Reading a minibinder interface on a HicB-like antitoxin

The target is a protein from Alphaproteobacteria that contains a HicB-like antitoxin domain. The site combines strands and loops, which offer exposed backbone and small side chains, with neighbouring helices and a scattering of acidic residues.

Target sequence: MTAYVAYLRKDSDSDYGIDFPDFPGCVSAGHTVEEALAMAAEALTGHVAVMTADGDPVPPPSGMESLLSDPLREDAVMVLVPLDTDLLKAERVNITLPRSLLGRIDAVSGGNRSRFLVEAAEAKLAS

The starting design is a helical minibinder of 63 residues: MSLKEAIRKAAEDELEYIIESYEKGEIDRETFEKQVRRLERSVLHFGNPGGIADIIIEAFRRR

Modelled complex:
């Protein structure tokens, strides 16, 4: 199991916000620290799934020691958020789709059906 | 503050950081687009509070 450092912040009038120094663009929040961490774990898993579908390398976790000099940490508490890499492993599945839909998918995806379907499923689950 | 408002605030702060990194030359245009797209997906995951996904993409397009 791999864990990444997240920056947890709160001001006097806000809920908790979380961002990840190793993953620009990955954010979450929560009403409590527990909720923010649970939402952060979910956001991290989804973010890494998108990076993998794009063919982008997933960075190794930054150590807390290397982050002590990060000026963005000044107003944040560092917390560790686990990433379950087994949840990110691709599984081969068989599905049946209408032929015309597959043709439309192939046209827009350049033939990469798996990437298209992962992105579509993630978008649908987020709605 | 509602969870939606907290997500919106976190996303606005992260967008500012991404834009600043691009304007300082710390990331190139391709990386800037990837990070903006990933932030967009993060807020869509949480229901696009306040329609912030459009604001995020428009900020990218202005640059």

Every structure and every outcome described here comes from computational prediction, not from measurement. Each mutant is made from the best design so far, called the incumbent, and is compared with it. Mutations always refer to the binder.

What happens when the starting design receives R38Y/F60Y?

Prediction: The mutant ranks about the same, so the starting design remains the incumbent. Arg38, in the binder's second helix, lies against target His47 and Met51 and forms salt bridges with target Asp54 and Asp56. Tyrosine keeps the packing and hydrogen-bonds to Asp56, which may partly make up for the lost charge pairs. Binder position 60, in the third helix, makes no lasting contact with either side chain.

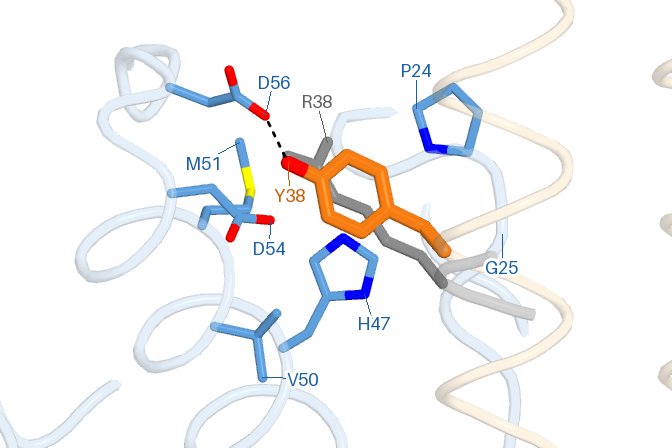
R38Y, with the old side chain in gray, the new one in orange, and target residues including His47, Met51, Asp54 and Asp56 in blue. In every panel, a dashed line is a polar contact in that particular model; some don't hold up in repeat predictions, and the text doesn't count them.

How does E5K/I7L, in the first helix, compare?

Prediction: Predicted binding is greatly improved, and this mutant becomes the incumbent. Binder Glu5 has no regular partner, whereas Lys5 forms a salt bridge with target Asp13. Binder Ile7 touches target Ser28 and Ala29, while Leu7 here touches only Ala29. Elsewhere, binder Glu14 gains contact with target Pro24, and binder Met1 leaves target Ser14. A positive charge beside an acidic loop is a plausible source of the gain, though neither mutation is tested alone.

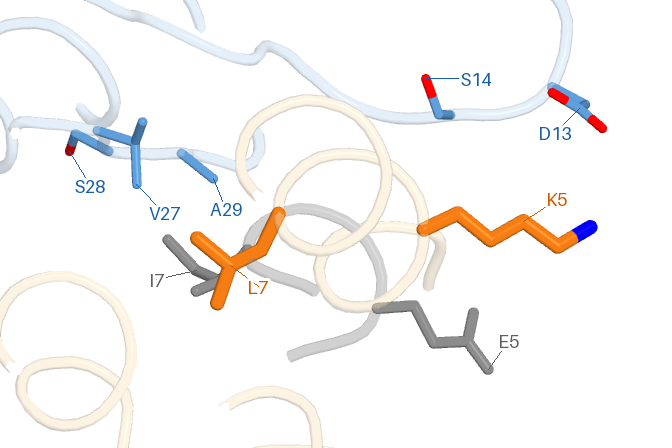
E5K/I7L beside target Asp13, Ser14, Val27, Ser28 and Ala29.

What does Q35W/R41Q do in the second helix?

Prediction: Predicted binding is essentially unchanged, and the incumbent stays. Binder Trp35 rests on target Pro24 just as glutamine does. At binder position 41, arginine's contact with target Val50 gives way to glutamine's packing and backbone hydrogen bond with target Glu119. Binder Lys9 gains a salt bridge to target Asp11, while binder His45 loses its hydrogen bond to target Glu42. The gains and losses may simply cancel.

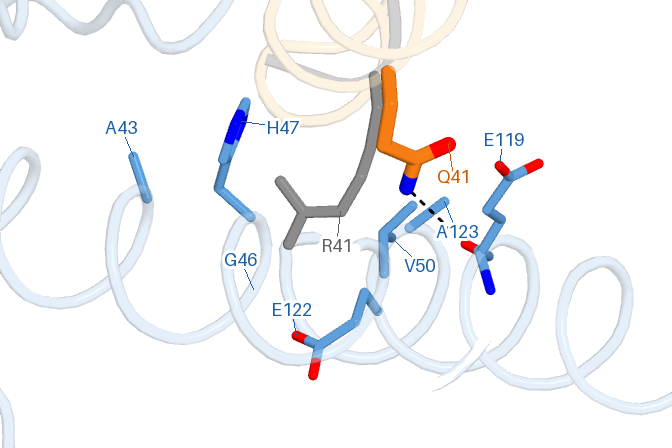
R41Q with target residues including His47, Val50 and Glu119.

Where does K34H rank?

Prediction: It ranks far worse and is set aside. Lys34, in the binder's second helix, lies against target Asp56 and forms a salt bridge with it. The mutant cannot be placed reliably on the target, so its contacts are unknown. Histidine is shorter and mostly uncharged at neutral pH, which suggests that this position needs lysine's reach, its charge, or both.

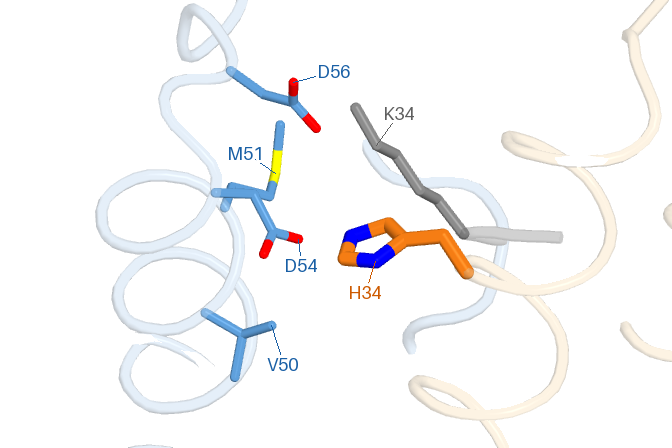
K34H overlaid on the incumbent's pose, with target Val50, Met51, Asp54 and Asp56.

What follows from L3V/E14L, both in the first helix?

Prediction: The pair is expected to hurt severely and is not kept. In the incumbent, Leu3 covers target Ala29, Gly30 and His31, while Glu14 touches target Pro24, Gly25 and Val27 and hydrogen-bonds to the Gly25 backbone. No dependable bound arrangement emerges for the mutant. Valine shortens one side chain and leucine removes the other's polar group, but this comparison cannot separate the two effects.

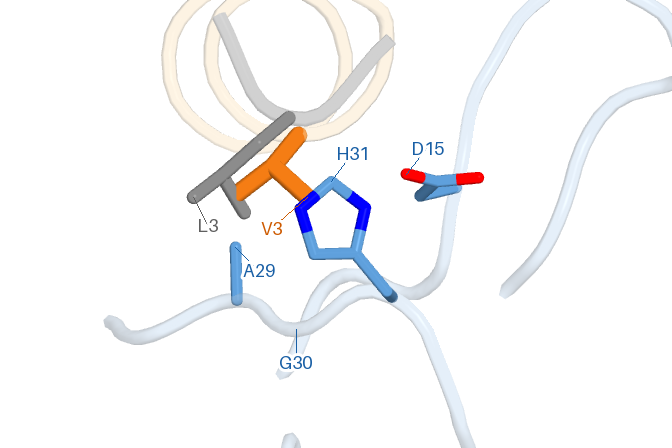
L3V near target Asp15, Ala29, Gly30 and His31.

How does the design respond to E14G/S42T?

Prediction: Predicted binding is sharply reduced, leaving the incumbent in place. Glycine at binder position 14 loses the glutamate's contacts, and it generally makes helices less stable. In the second helix, binder Ser42 hydrogen-bonds to the backbone of target Gly25 and Val27; threonine still touches Val27 but makes neither bond. Both mutations strip contacts from the same stretch of the target, so either could be responsible.

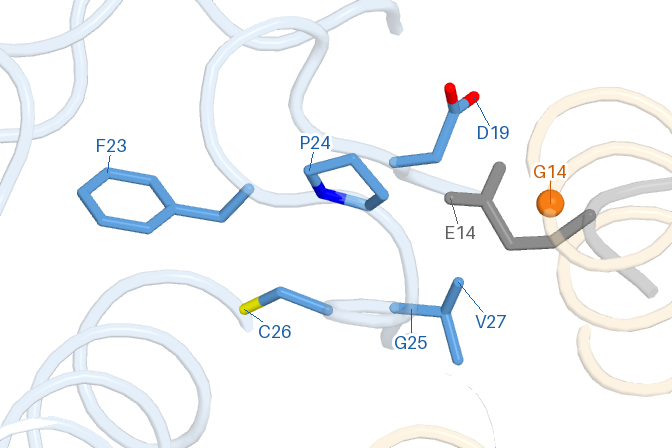
E14G with target Asp19 and the stretch from Phe23 to Val27.

What is the effect of the charge reversal D13R?

Prediction: This mutation is expected to help, and it joins E5K/I7L in the new incumbent. Asp13 of the binder's first helix has no consistent target contact. Arginine there forms a salt bridge with target Glu74 and lies along target Arg9, despite their like charges. Binder Lys9 also gains salt bridges to target Asp11 and Asp13, and binder Ser2 meets target Asp15. A more positive first helix appears to suit these acidic surroundings.

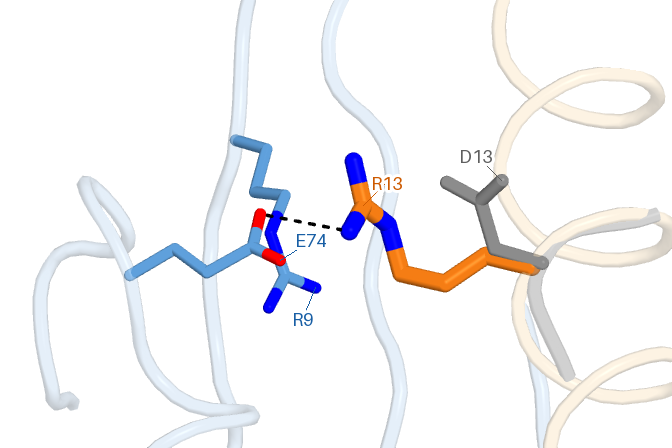
D13R with target Arg9 and Glu74.

How does L3V fare in the combination L3V/I18L?

Prediction: The mutant ranks worse and is dropped. Binder Val3 keeps leucine's contacts with target Ala29, Gly30 and His31 and its backbone hydrogen bond to target Asp15, and it adds packing against Asp15. Position 18, also in the binder's first helix, merely grazes the target, at Gly25 before and Pro24 after. Binder Tyr17 loses target Pro24, and binder His45 loses its hydrogen bond to target Glu42. The contacts at the mutated positions do not explain the decline.

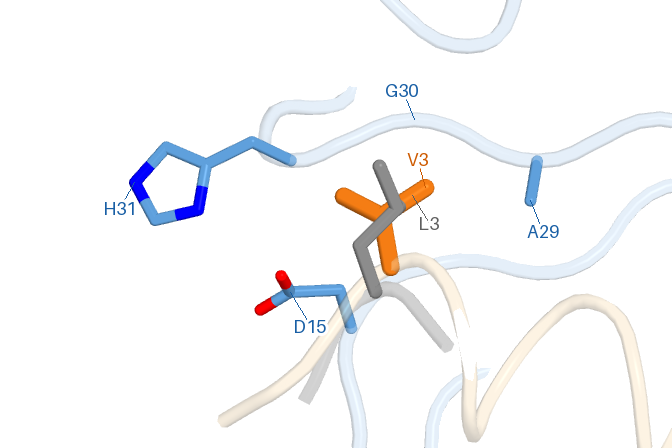
L3V alongside target Asp15 and the segment from Ala29 to His31.

What comes of L39Q/S42L in the second helix?

Prediction: It ranks far below the incumbent and is discarded. Binder Leu39 nestles against target Gly25 and Val27 and shares a backbone-to-backbone hydrogen bond with Gly25, while binder Ser42 bonds to the backbone of both. The mutant yields no trustworthy placement. Glutamine may be too polar for this close contact, or leucine too bulky and unable to replace serine's hydrogen bonds.

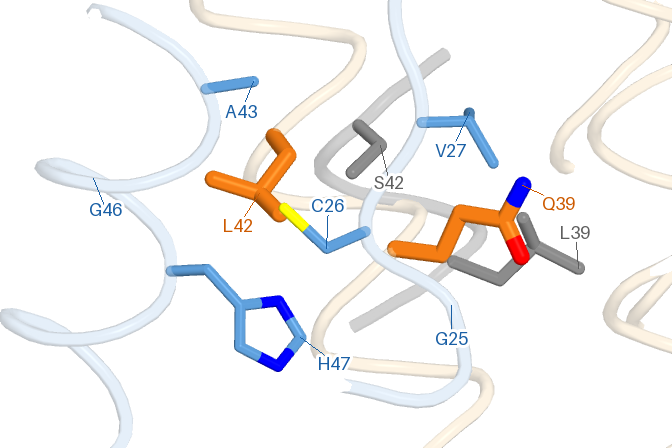
L39Q/S42L among target residues including Gly25, Val27, Ala43 and His47.

And if two side chains grow, as in A6L/S42M?

Prediction: Predicted binding is much reduced, and neither mutation is retained. Ala6, in the binder's first helix, touches target Asp15 and Tyr16; leucine keeps Asp15 but trades Tyr16 for target Gly30 and His31. Binder Met42 touches target Val27 without serine's hydrogen bonds. New salt bridges appear elsewhere, but binder Ser2 loses its hold on target Ser14 and Asp15. The larger side chains may prevent a close approach to the target backbone.

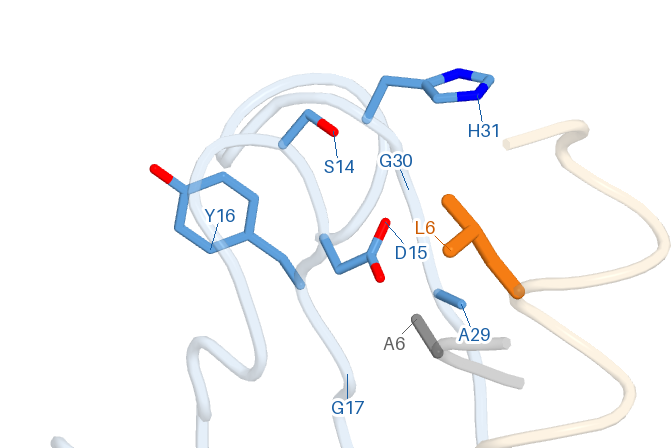
A6L with target residues including Asp15, Tyr16, Gly30 and His31.

How does A6V/F46Q rank?

Prediction: It ranks far worse, so the incumbent stands. Binder Val6 keeps target Asp15 but not Tyr16, and binder Ser2 again parts from target Ser14 and Asp15. Phe46, in the binder's second helix, lies over target Ser28, Ala29 and Met39. Glutamine there gains a hydrogen bond to the backbone of target Val27 but loses Ala29. The cost could lie in removing the aromatic ring, in enlarging position 6, or in both.

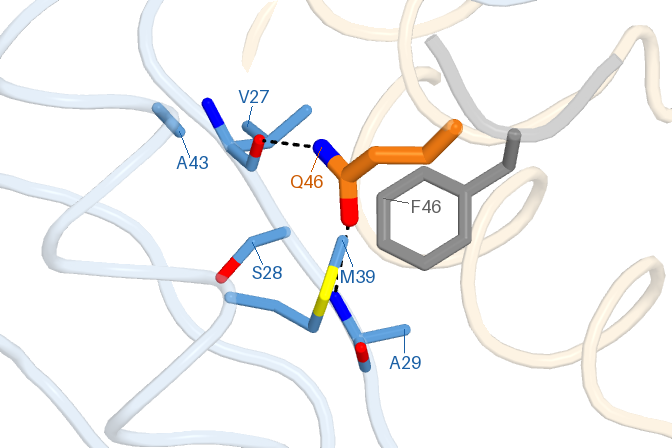
F46Q facing target Val27, Ser28, Ala29, Met39 and Ala43.

What happens with the conservative pair L7I/R41K?

Prediction: Predicted binding is improved, and both mutations enter the incumbent. Binder position 7 returns to its starting isoleucine, which reaches target Val27 as well as the Ser28 and Ala29 that leucine now touches. Binder Lys41 meets target Val50 as arginine does, and binder Ser2 gains further hydrogen bonding to target Asp15. Isoleucine may fit the strand more closely in this setting, but its share cannot be separated from that of R41K.

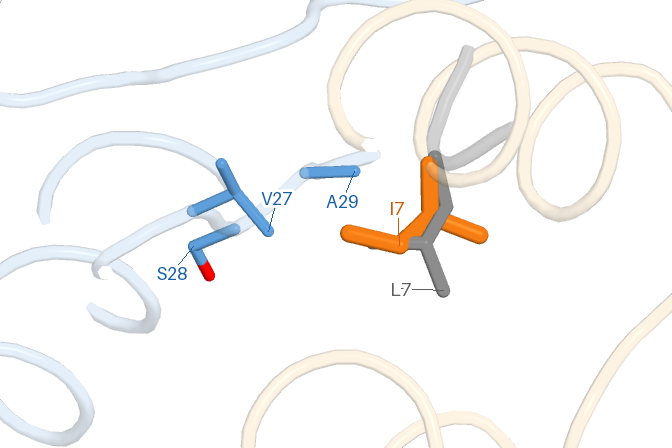
L7I against target Val27, Ser28 and Ala29.

What does A6T do on its own?

Prediction: It is expected to hurt and is not carried forward. Binder Ala6 now touches only target Asp15. Threonine adds a hydrogen bond to that residue's backbone and contacts with target Tyr16 and Ala29. However, binder Ser2 loses its backbone pairing with target Asp15, and binder Ser2 and Lys5 both leave target Ser14. Ser2 also suffers in the mutants carrying A6L and A6V, so extra bulk here probably disturbs the start of the helix, outweighing the local gains.

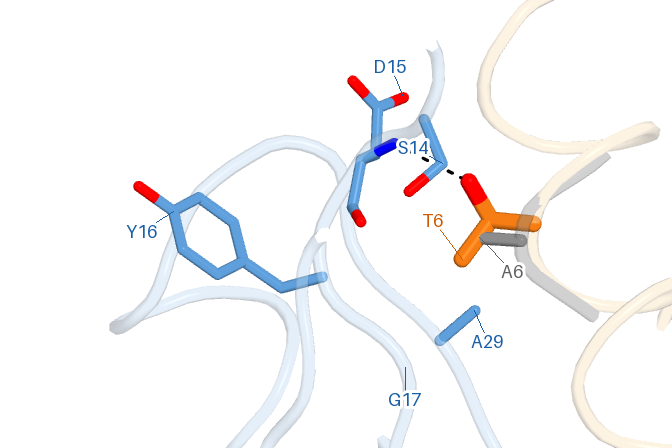
A6T near target Ser14, Asp15, Tyr16, Gly17 and Ala29.

How does I7S compare with the incumbent?

Prediction: Predicted binding is greatly reduced, and isoleucine stays. Binder Ile7 spans target Val27, Ser28 and Ala29, whereas serine only brushes Ala29. Binder Ser2 also loses contacts with target Ser14 and the Asp15 backbone, although binder Arg13 gains a salt bridge to target Asp11. As a single mutation, this points to a need for nonpolar bulk over the strand.

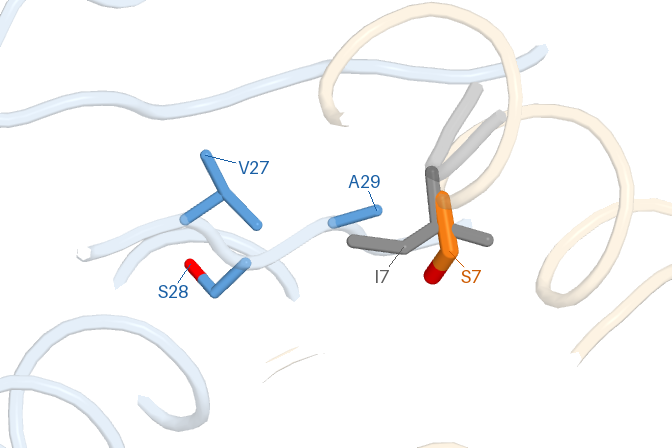
I7S beside target Val27, Ser28 and Ala29.

What results from removing two charges with R13N/E14L?

Prediction: The mutant ranks far worse and is not adopted. Binder Arg13 lies along target Arg9, while asparagine only skims target Arg9 and Leu72. Binder Leu14 touches target Pro24 and Gly25 but lacks glutamate's contact with target Val27 and its hydrogen bond to the Gly25 backbone. Each mutant that replaces Glu14 ranks far worse, hinting that these contacts outweigh repulsion from nearby target Asp19, though each also carries another mutation.

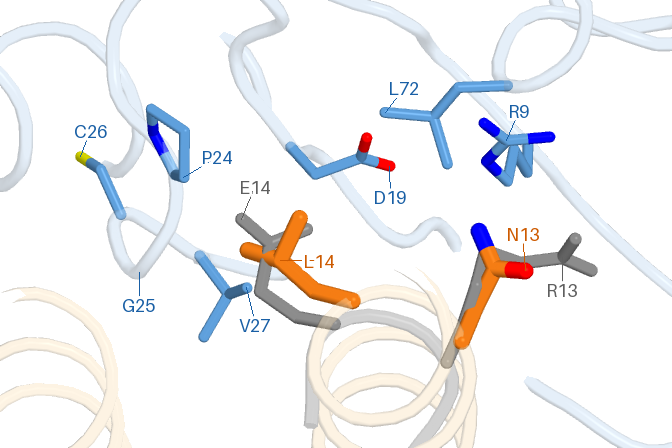
R13N/E14L with target residues including Arg9, Asp19, Gly25, Val27 and Leu72.

What do the mutations A6T/R38Y do together?

Prediction: The combination is expected to hurt, and the incumbent is retained. Binder Thr6 makes the same added contacts as before, and binder Ser2 again loses its backbone pairing with target Asp15. Binder Tyr38 extends its packing to target Gly25 and Val50 but trades arginine's salt bridges for a hydrogen bond to target Asp56. Since A6T ranks worse alone, it is the likelier cause.

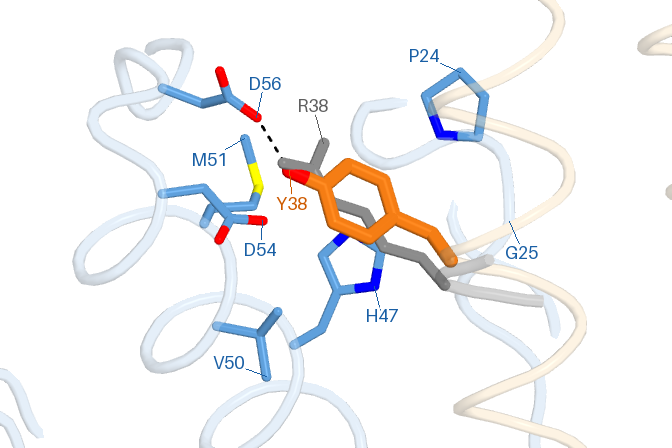
R38Y amid target residues including Gly25, His47, Val50, Met51 and Asp56.

The best design overall carries E5K/D13R/R41K, with position 7 back at isoleucine. It ranks far better than the start, and its interface is predicted with confidence.

Final sequence: MSLKKAIRKAAERELEYIIESYEKGEIDRETFEKQVRRLEKSVLHFGNPGGIADIIIEAFRRR

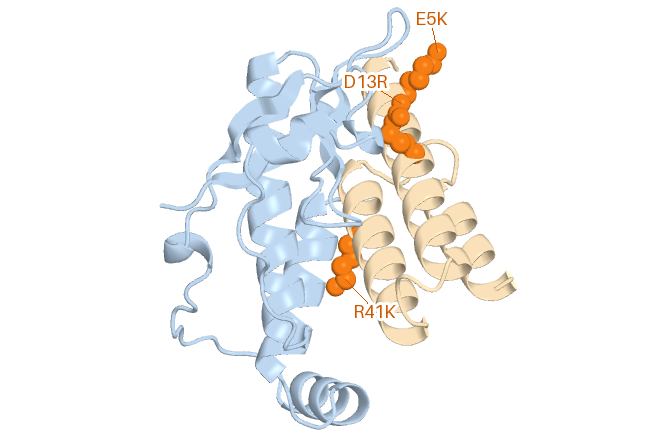
The whole final complex, with the target in pale blue, the binder in pale orange, and the side chains that differ from the start as orange spheres.

The predictions favor a binder whose first two helices close around the target segment from Gly25 to His31. Binder Leu3, Ile7, Leu39 and Phe46 supply nonpolar packing, with the clearest evidence for Ile7. Binder Glu14 and Ser42 supply hydrogen bonds to the target backbone, although both are changed only alongside other mutations. Binder position 6 does best as alanine, apparently leaving Ser2 room to pair with target Asp15.

Around this core, the predictions favor positive side chains: binder Lys5 and Lys9 by target Asp11 and Asp13, arginine at binder position 13, and binder Lys34 by target Asp56. Binder Arg38 pairs with target Asp54 and Asp56 but seems to tolerate a change to tyrosine, and binder positions 35 and 41 also look permissive. The changes to avoid in the binder are bulk at position 6, a small polar residue at 7 and histidine at 34, and probably also shortening Leu3, making 39 or 46 polar, or giving up the hydrogen bonds of 14 and 42.